Designing a minibinder against Atl1

How can a small helical protein cover a surface where greasy side chains lie among charged groups and exposed backbone? Burying the first is favourable, but the others give up water at a cost. The target here is the alkylated DNA nucleotide flippase Atl1 from Frigoribacterium sp. CG_9.8. All structures and outcomes below come from computation, with nothing measured by experiment.

Target sequence: MLAVVEAIPPGRVVTYGDVAAAVGSHAARAVGQTLAHYGSELPWWRVIRASGHPAVDHESQALEQFRAESTPLIRSASGVFRVDLPAARWFP

Starting binder, 69 residues: QPKKSPGELFARALRAAGRIAARELGIEVSEERESEVFTDEFFDRVEERLGGKFFRMLMRAYERLKAAQ

The two are predicted to dock like this:
């Protein structure tokens, strides 16, 4: 029913606000898409801050996943990354 | 009773952690107004004030909900 997080395709993201809004909302209901190997896993790295940054203190783990899934990233001159939210944001 | 999916548990955990964070920030949240309060701006403020603590609260809530079903 409210399987928004599992439905996020590899390489796509939503924000914390998107997830919070999905609870109790029919408009944000996801059409189920789950890779067989992700059926029971929580793809936490696909839920990010609106600024494009992943969870604080988990940036390296998230980056590893973003690279594996070819998630669009923006890199600053200092080497700090964030997700290119307009390019990667998923709307179910 | 059928088990809730990991994504549903995560979304419920996010709202639970959000309620706790709101209390720590002095923000009143009624159940009816959660969607008005739990915006991207709210979570930005939570991350600014609580840093990595918020994600740890969220995942702890998630694990508790998962264990309870």
């Amino acid at each position: 029913m409210l399987a928004v997080v599992e439905a996020i395709p590899p390489g796509r993201v939503v924000t914390y606000g998107d997830v919070a809004a999905a609870v109790g909302s029919h408009a944000a209901r996801a059409v189920g898409q789950t890779l067989a190997h992700y059926g029971s896993e929580l793809p936490w790295w696909r839920v990010i801050r609106a600024s494009g940054h992943p969870a604080v203190d988990h940036e390296s783990q998230a980056l590893e996943q973003f690279r594996a899934e070819s998630t669009p990233l923006i890199r600053s001159a200092s080497g700090v990354f964030r997700v290119d939210l307009p390019a990667a944001r998923w709307f179910p | 009773q059928p088990k809730k999916s990991p994504g549903e548990l995560f979304a419920r955990a996010l709202r639970a952690a959000g309620r706790i964070a709101a209390r720590e920030l002095g923000i009143e949240v009624s159940e009816e107004r959660e969607s008005e309060v739990f915006t991207d701006e709210f979570f930005d403020r939570v991350e600014e004030r609580l840093g990595g603590k918020f994600f740890r609260m969220l995942m702890r809530a998630y694990e508790r909900l998962k264990a309870a079903q």

At the start, the binder's first helix sets F10 against target V5, L42 and V47. Its second helix brings D40 to target T15 and F43 to target Y16, and its third places F55 on target W44. Each trial mutates the parent sequence, meaning the best design so far.

Does the variant with R15M and E47H retain less predicted affinity than the parent sequence? No, it holds much more. In helix 1, M15 gives up arginine's hydrogen bond to the backbone of target A20 and lies against target A20 and V23, a nonpolar pair suited to methionine. In helix 2, glutamate touches only target R49, whereas H47 also reaches target Y16 and V56. Either mutation could supply the gain, and both are carried forward.

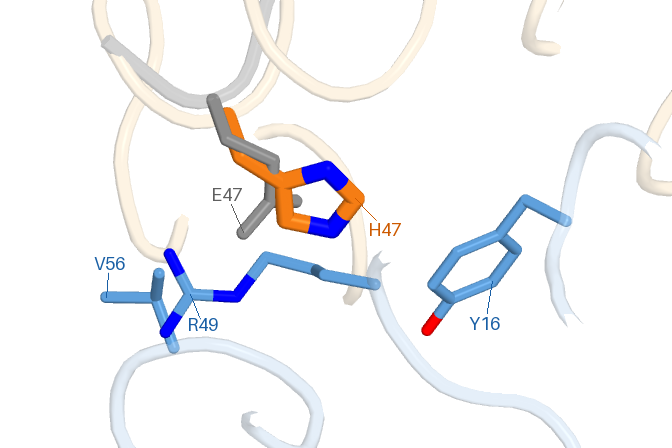
E47H beside target Y16, R49 and V56, with the old side chain gray, the new one orange and target residues blue. Only one of the repeated predictions is pictured each time, with dashes for its possible hydrogen bonds; the text follows the consensus of the predictions, so the two can differ.

Is predicted binding increased, decreased or unchanged by F10E with L14R? Greatly decreased. In the parent sequence, these helix 1 residues cover hydrophobic ground, F10 on target L42 and V47 and L14 on target Y16 and V19. The variant cannot be placed reliably on the target. Burying charges probably costs too much, though the two effects are not separated.

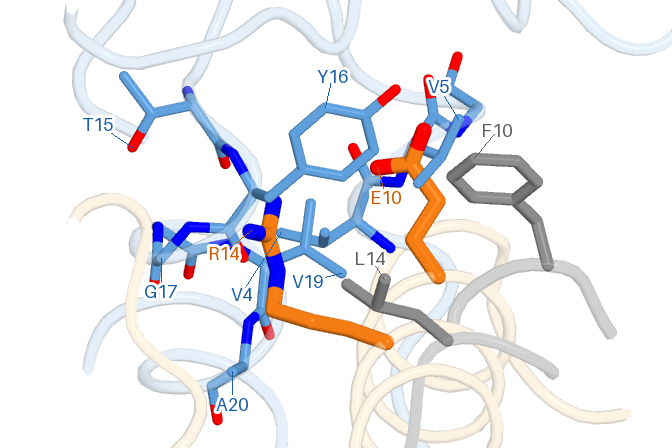
F10E and L14R overlaid on the parent's pose, near target V5, Y16 and V19.

How would you characterise the impact of F10K on the modelled bound state? It is strongly destabilised. With lysine replacing the ring that rests on target L42 and V47, no dependable binding arrangement emerges. This mutation alone suffices, plausibly because those side chains offer a charge nothing in exchange for its water.

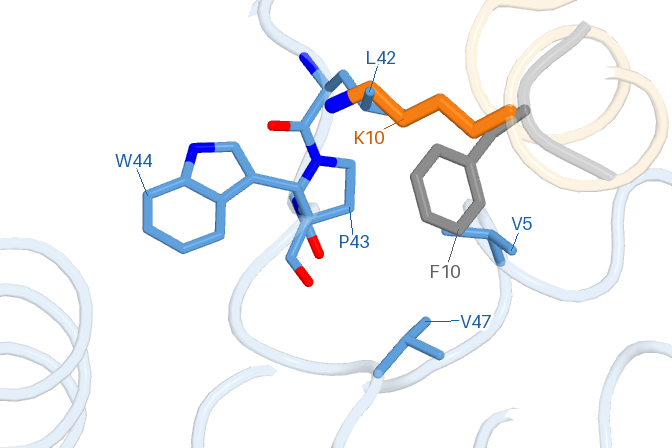
F10K overlaid on the parent's pose, near target V5, L42, W44 and V47.

How, does G7R change predicted binding? It erodes it. Glycine in helix 1 only grazes target L42, while arginine lies against target V5 and E6. The added contacts do not explain the loss, although a long side chain may be awkward to fit here.

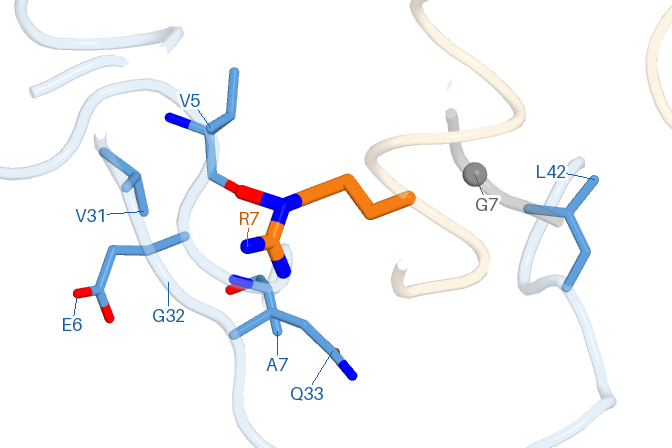
G7R with target V5, E6, G32 and L42.

Is F10M predicted to be deleterious to binding? No, it is roughly neutral. Methionine keeps the contact with target L42 and loses the one with target V47. A flexible hydrophobic chain can apparently stand in for the ring, but without a clear gain the parent sequence keeps F10.

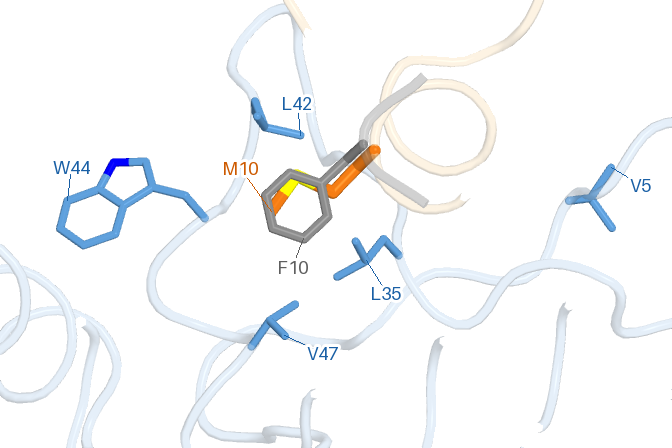
F10M among target V5, L35, L42, W44 and V47.

Does the V46A variant retain less computed affinity than the parent sequence? No, it holds more. Neither valine nor alanine at this helix 2 position touches the target consistently, but nearby binder D44 gains contact with target A50 and a hydrogen bond to the backbone of target S51. The smaller residue may help indirectly by letting the helix settle differently. V46A is kept.

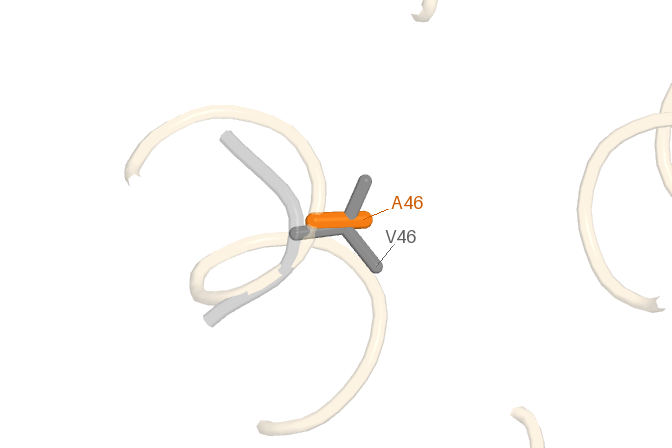
V46A, with no target residue close enough to be drawn.

Would you classify predicted binding after F43R and D44S as increased, decreased or unchanged? Sharply decreased. In the parent's helix 2, F43 covers target Y16, G17 and A20, and D44 hydrogen-bonds to the backbone of target A50 and S51. The variant has no trustworthy placement. Arginine may suit the uncharged patch poorly, and serine may fall short of the backbone, but neither is tested alone.

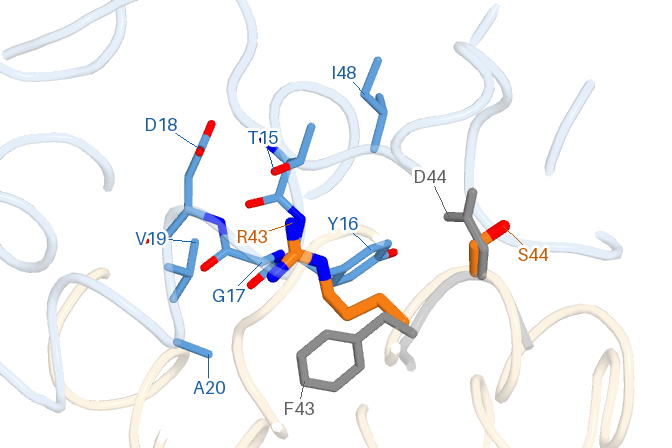
F43R and D44S overlaid on the parent's pose, near target Y16, G17 and A20.

What is the impact of F10V with D40S on the modelled bound state? It is severely destabilised. Before mutation, F10 touches target L35, L42 and V47, while D40 hydrogen-bonds to target T15 and the G17 backbone and forms a salt bridge with target R89. Afterwards the binder's position is uncertain. Valine has less reach and serine has no charge, so either could be responsible.

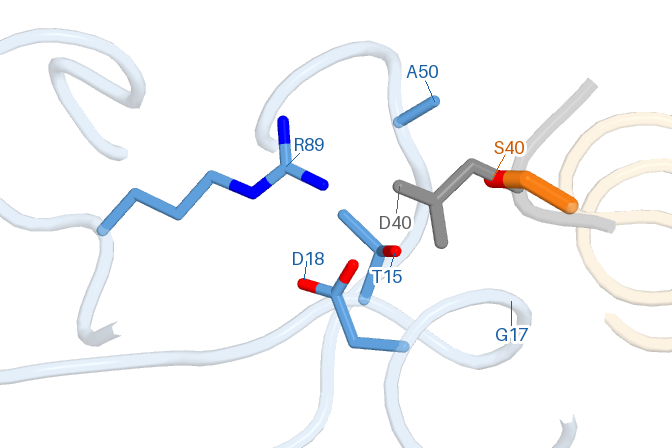
D40S with target T15, G17, D18, A50 and R89.

Briefly, how does E8N change predicted binding? It leaves it about as is. Glutamate in helix 1 just brushes target G32, whereas asparagine hydrogen-bonds to the backbone of target M1. Meanwhile binder S5 loses its bond to the target G32 backbone, and binder P6 leaves target A36. These changes may cancel, and E8 stays.

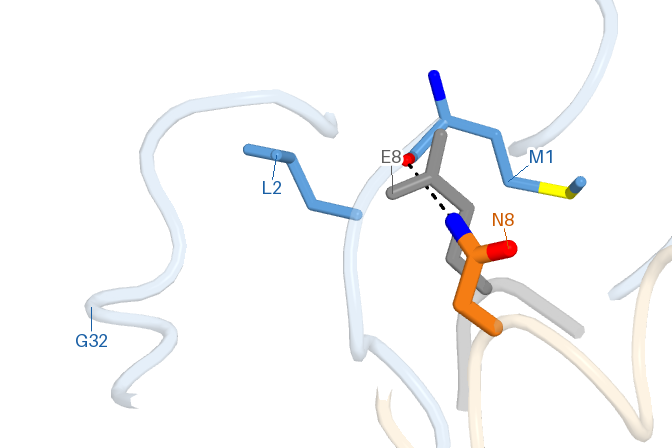
E8N with target M1, L2 and G32.

Are R12L and M57L together deleterious to predicted binding? No, they are advantageous. In helix 1, R12 has no lasting partner on the target, but L12 meets target L2, a natural hydrophobic match. Binder E8 also settles against target L2 and A3, and binder S5 switches its hydrogen bond from target G32 to E6, though binder D40 loses its bond to target G17. Position 57 in helix 3 makes no steady target contact either way. R12L offers the more visible explanation, but an indirect role for M57L remains possible. Both join the parent sequence.

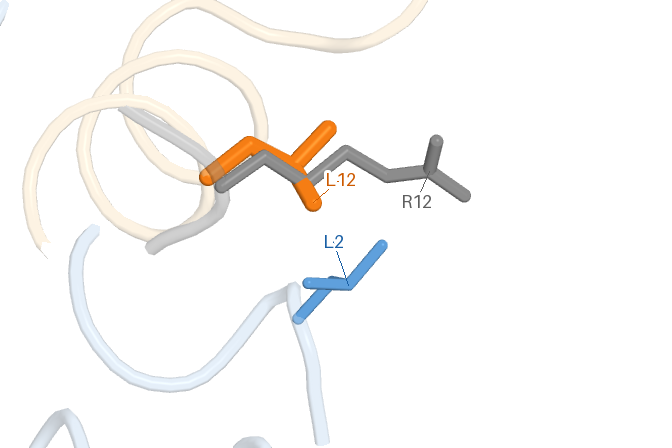
R12L beside target L2.

Does the variant with M15I and F55Q retain less predicted affinity than the parent sequence? Yes, far less. Isoleucine touches target A20 and V23 just as methionine does. In helix 3, Q55 keeps target A55 and H58 but loses phenylalanine's contact with target W44, and binder F10 slips off target V5 and W44. Lost aromatic packing is a likely cause, though this trial cannot clear M15I.

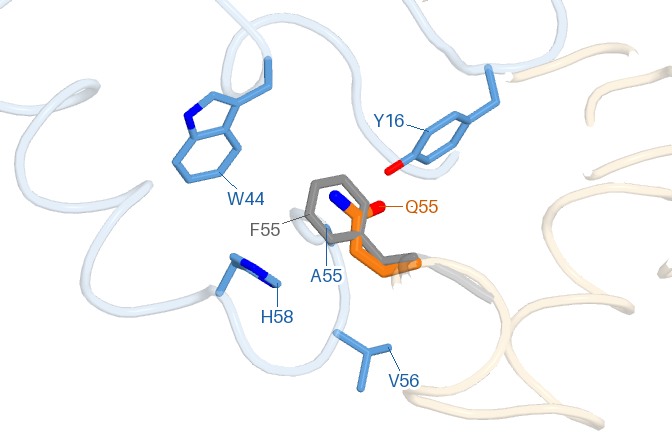
F55Q with target Y16, W44, A55, V56 and H58.

Is computed binding increased, decreased or unchanged by G7A with Y62L? Greatly decreased. Alanine presses on target V5 and E6, which glycine only skims, while L62 in helix 3 scarcely reaches target L42, where tyrosine rests. Binder E8 and L12 also lose their respective contacts with target A3 and L2. Added bulk at position 7 may displace helix 1, which would fit G7R, but losing the tyrosine could matter as much or more.

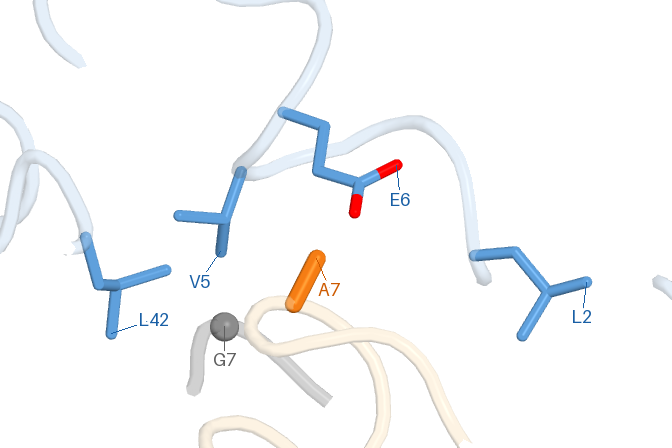
G7A with target L2, V5, E6 and L42.

How would you characterise the modelled bound state after S5V and F10I? It is heavily destabilised. The parent's loop residue S5 hydrogen-bonds to target E6, and its F10 nestles among target V5, L42, W44 and V47. No convincing complex is found for the variant. A valine side chain cannot make that bond, and branched isoleucine may fit less readily than methionine, but their shares of the loss are unknown.

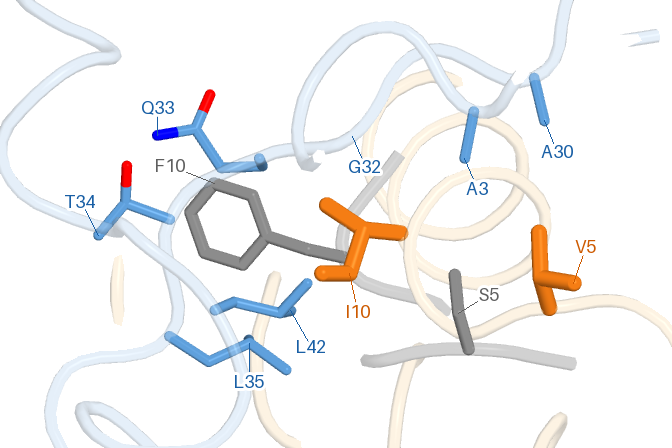
S5V and F10I overlaid on the parent's pose, near target G32, L35 and L42.

In short, how does D40R change predicted binding? It erodes it severely. Aspartate hydrogen-bonds to target T15 and pairs with target R89, while sitting near the like charge of target D18. Arginine reverses the arrangement, pairing with D18 and facing the positive R89. It also forfeits the T15 bond, and binder F43 and D44 lose contacts with target G17 and A50, respectively. The short acid seems the better fit to this polar patch, despite arginine's new salt bridge.

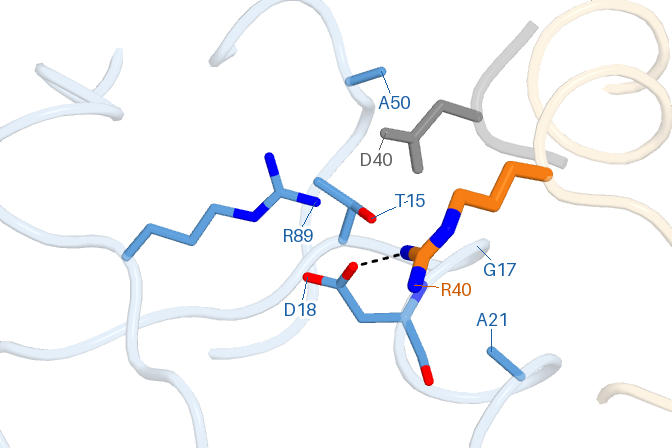
D40R with target T15, G17, D18 and R89.

Is F55Q alone expected to be deleterious to binding? Yes, strongly so. Glutamine again touches target A55 and H58 but misses target W44, and binder D44 loses its packing against target A50 and its bond to the target S51 backbone. A large loss therefore does not require M15I. A polar amide is probably a poor substitute for a ring beside tryptophan.

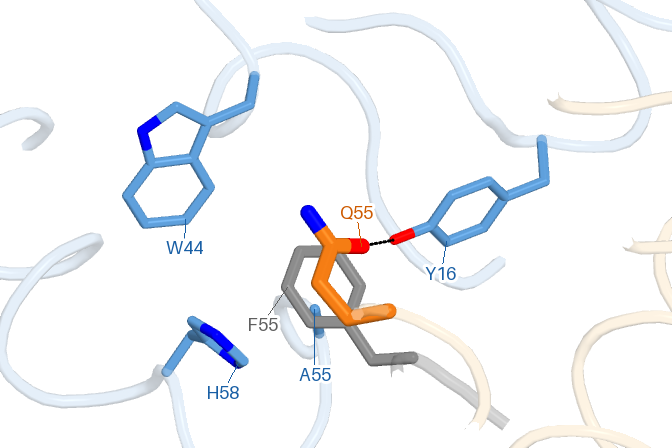
F55Q with target Y16, W44, A55 and H58.

Does the variant with S35N and H47E retain less predicted affinity than the parent sequence? Yes, much less. In a binder loop, N35 reaches target G24, where serine has no regular contact. E47 keeps target R49 but gives up histidine's contacts with target Y16 and V56, and binder D44 loses its hold on target A50. Together with the first trial, this suggests that a ring serves better here than a charge opposite to R49, although position 47 is never changed alone.

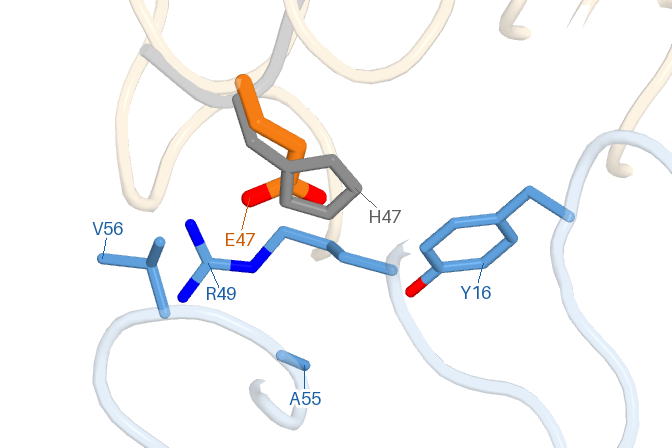
H47E with target Y16, R49, A55 and V56.

The best design overall carries R12L, R15M, V46A, E47H and M57L. It is predicted to bind far better than the starting binder, and its interface is modelled with confidence.

Final sequence: QPKKSPGELFALALMAAGRIAARELGIEVSEERESEVFTDEFFDRAHERLGGKFFRLLMRAYERLKAAQ

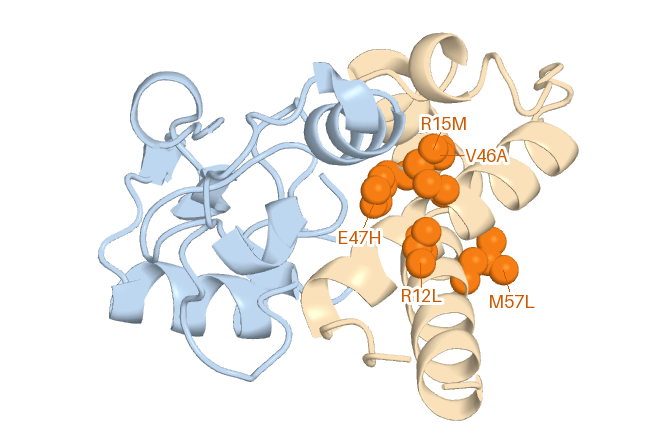
The whole final complex, with the target pale blue, the binder pale orange and side chains that differ from the start as orange spheres.

What, then, does Atl1 want from a binder? The predictions favor substantial hydrophobic side chains at the centre of the interface: phenylalanine or methionine at binder position 10 against target L42, and phenylalanine at 55 against target W44. They also favor aspartate at binder position 40, serving target T15 and R89. Single mutations support each of these choices, as well as glycine at 7 and alanine at 46, where small size appears useful.

With less certainty, because the evidence comes from paired mutations, they favor nonpolar binder residues L12, L14 and M15 along helix 1, rings at F43, H47 and Y62, and hydrogen-bonding side chains at S5 and D44. They argue against charge at binder position 10, added bulk at 7, arginine at 40 and glutamine at 55, and more tentatively against valine or isoleucine at 10 and arginine at 14 or 43.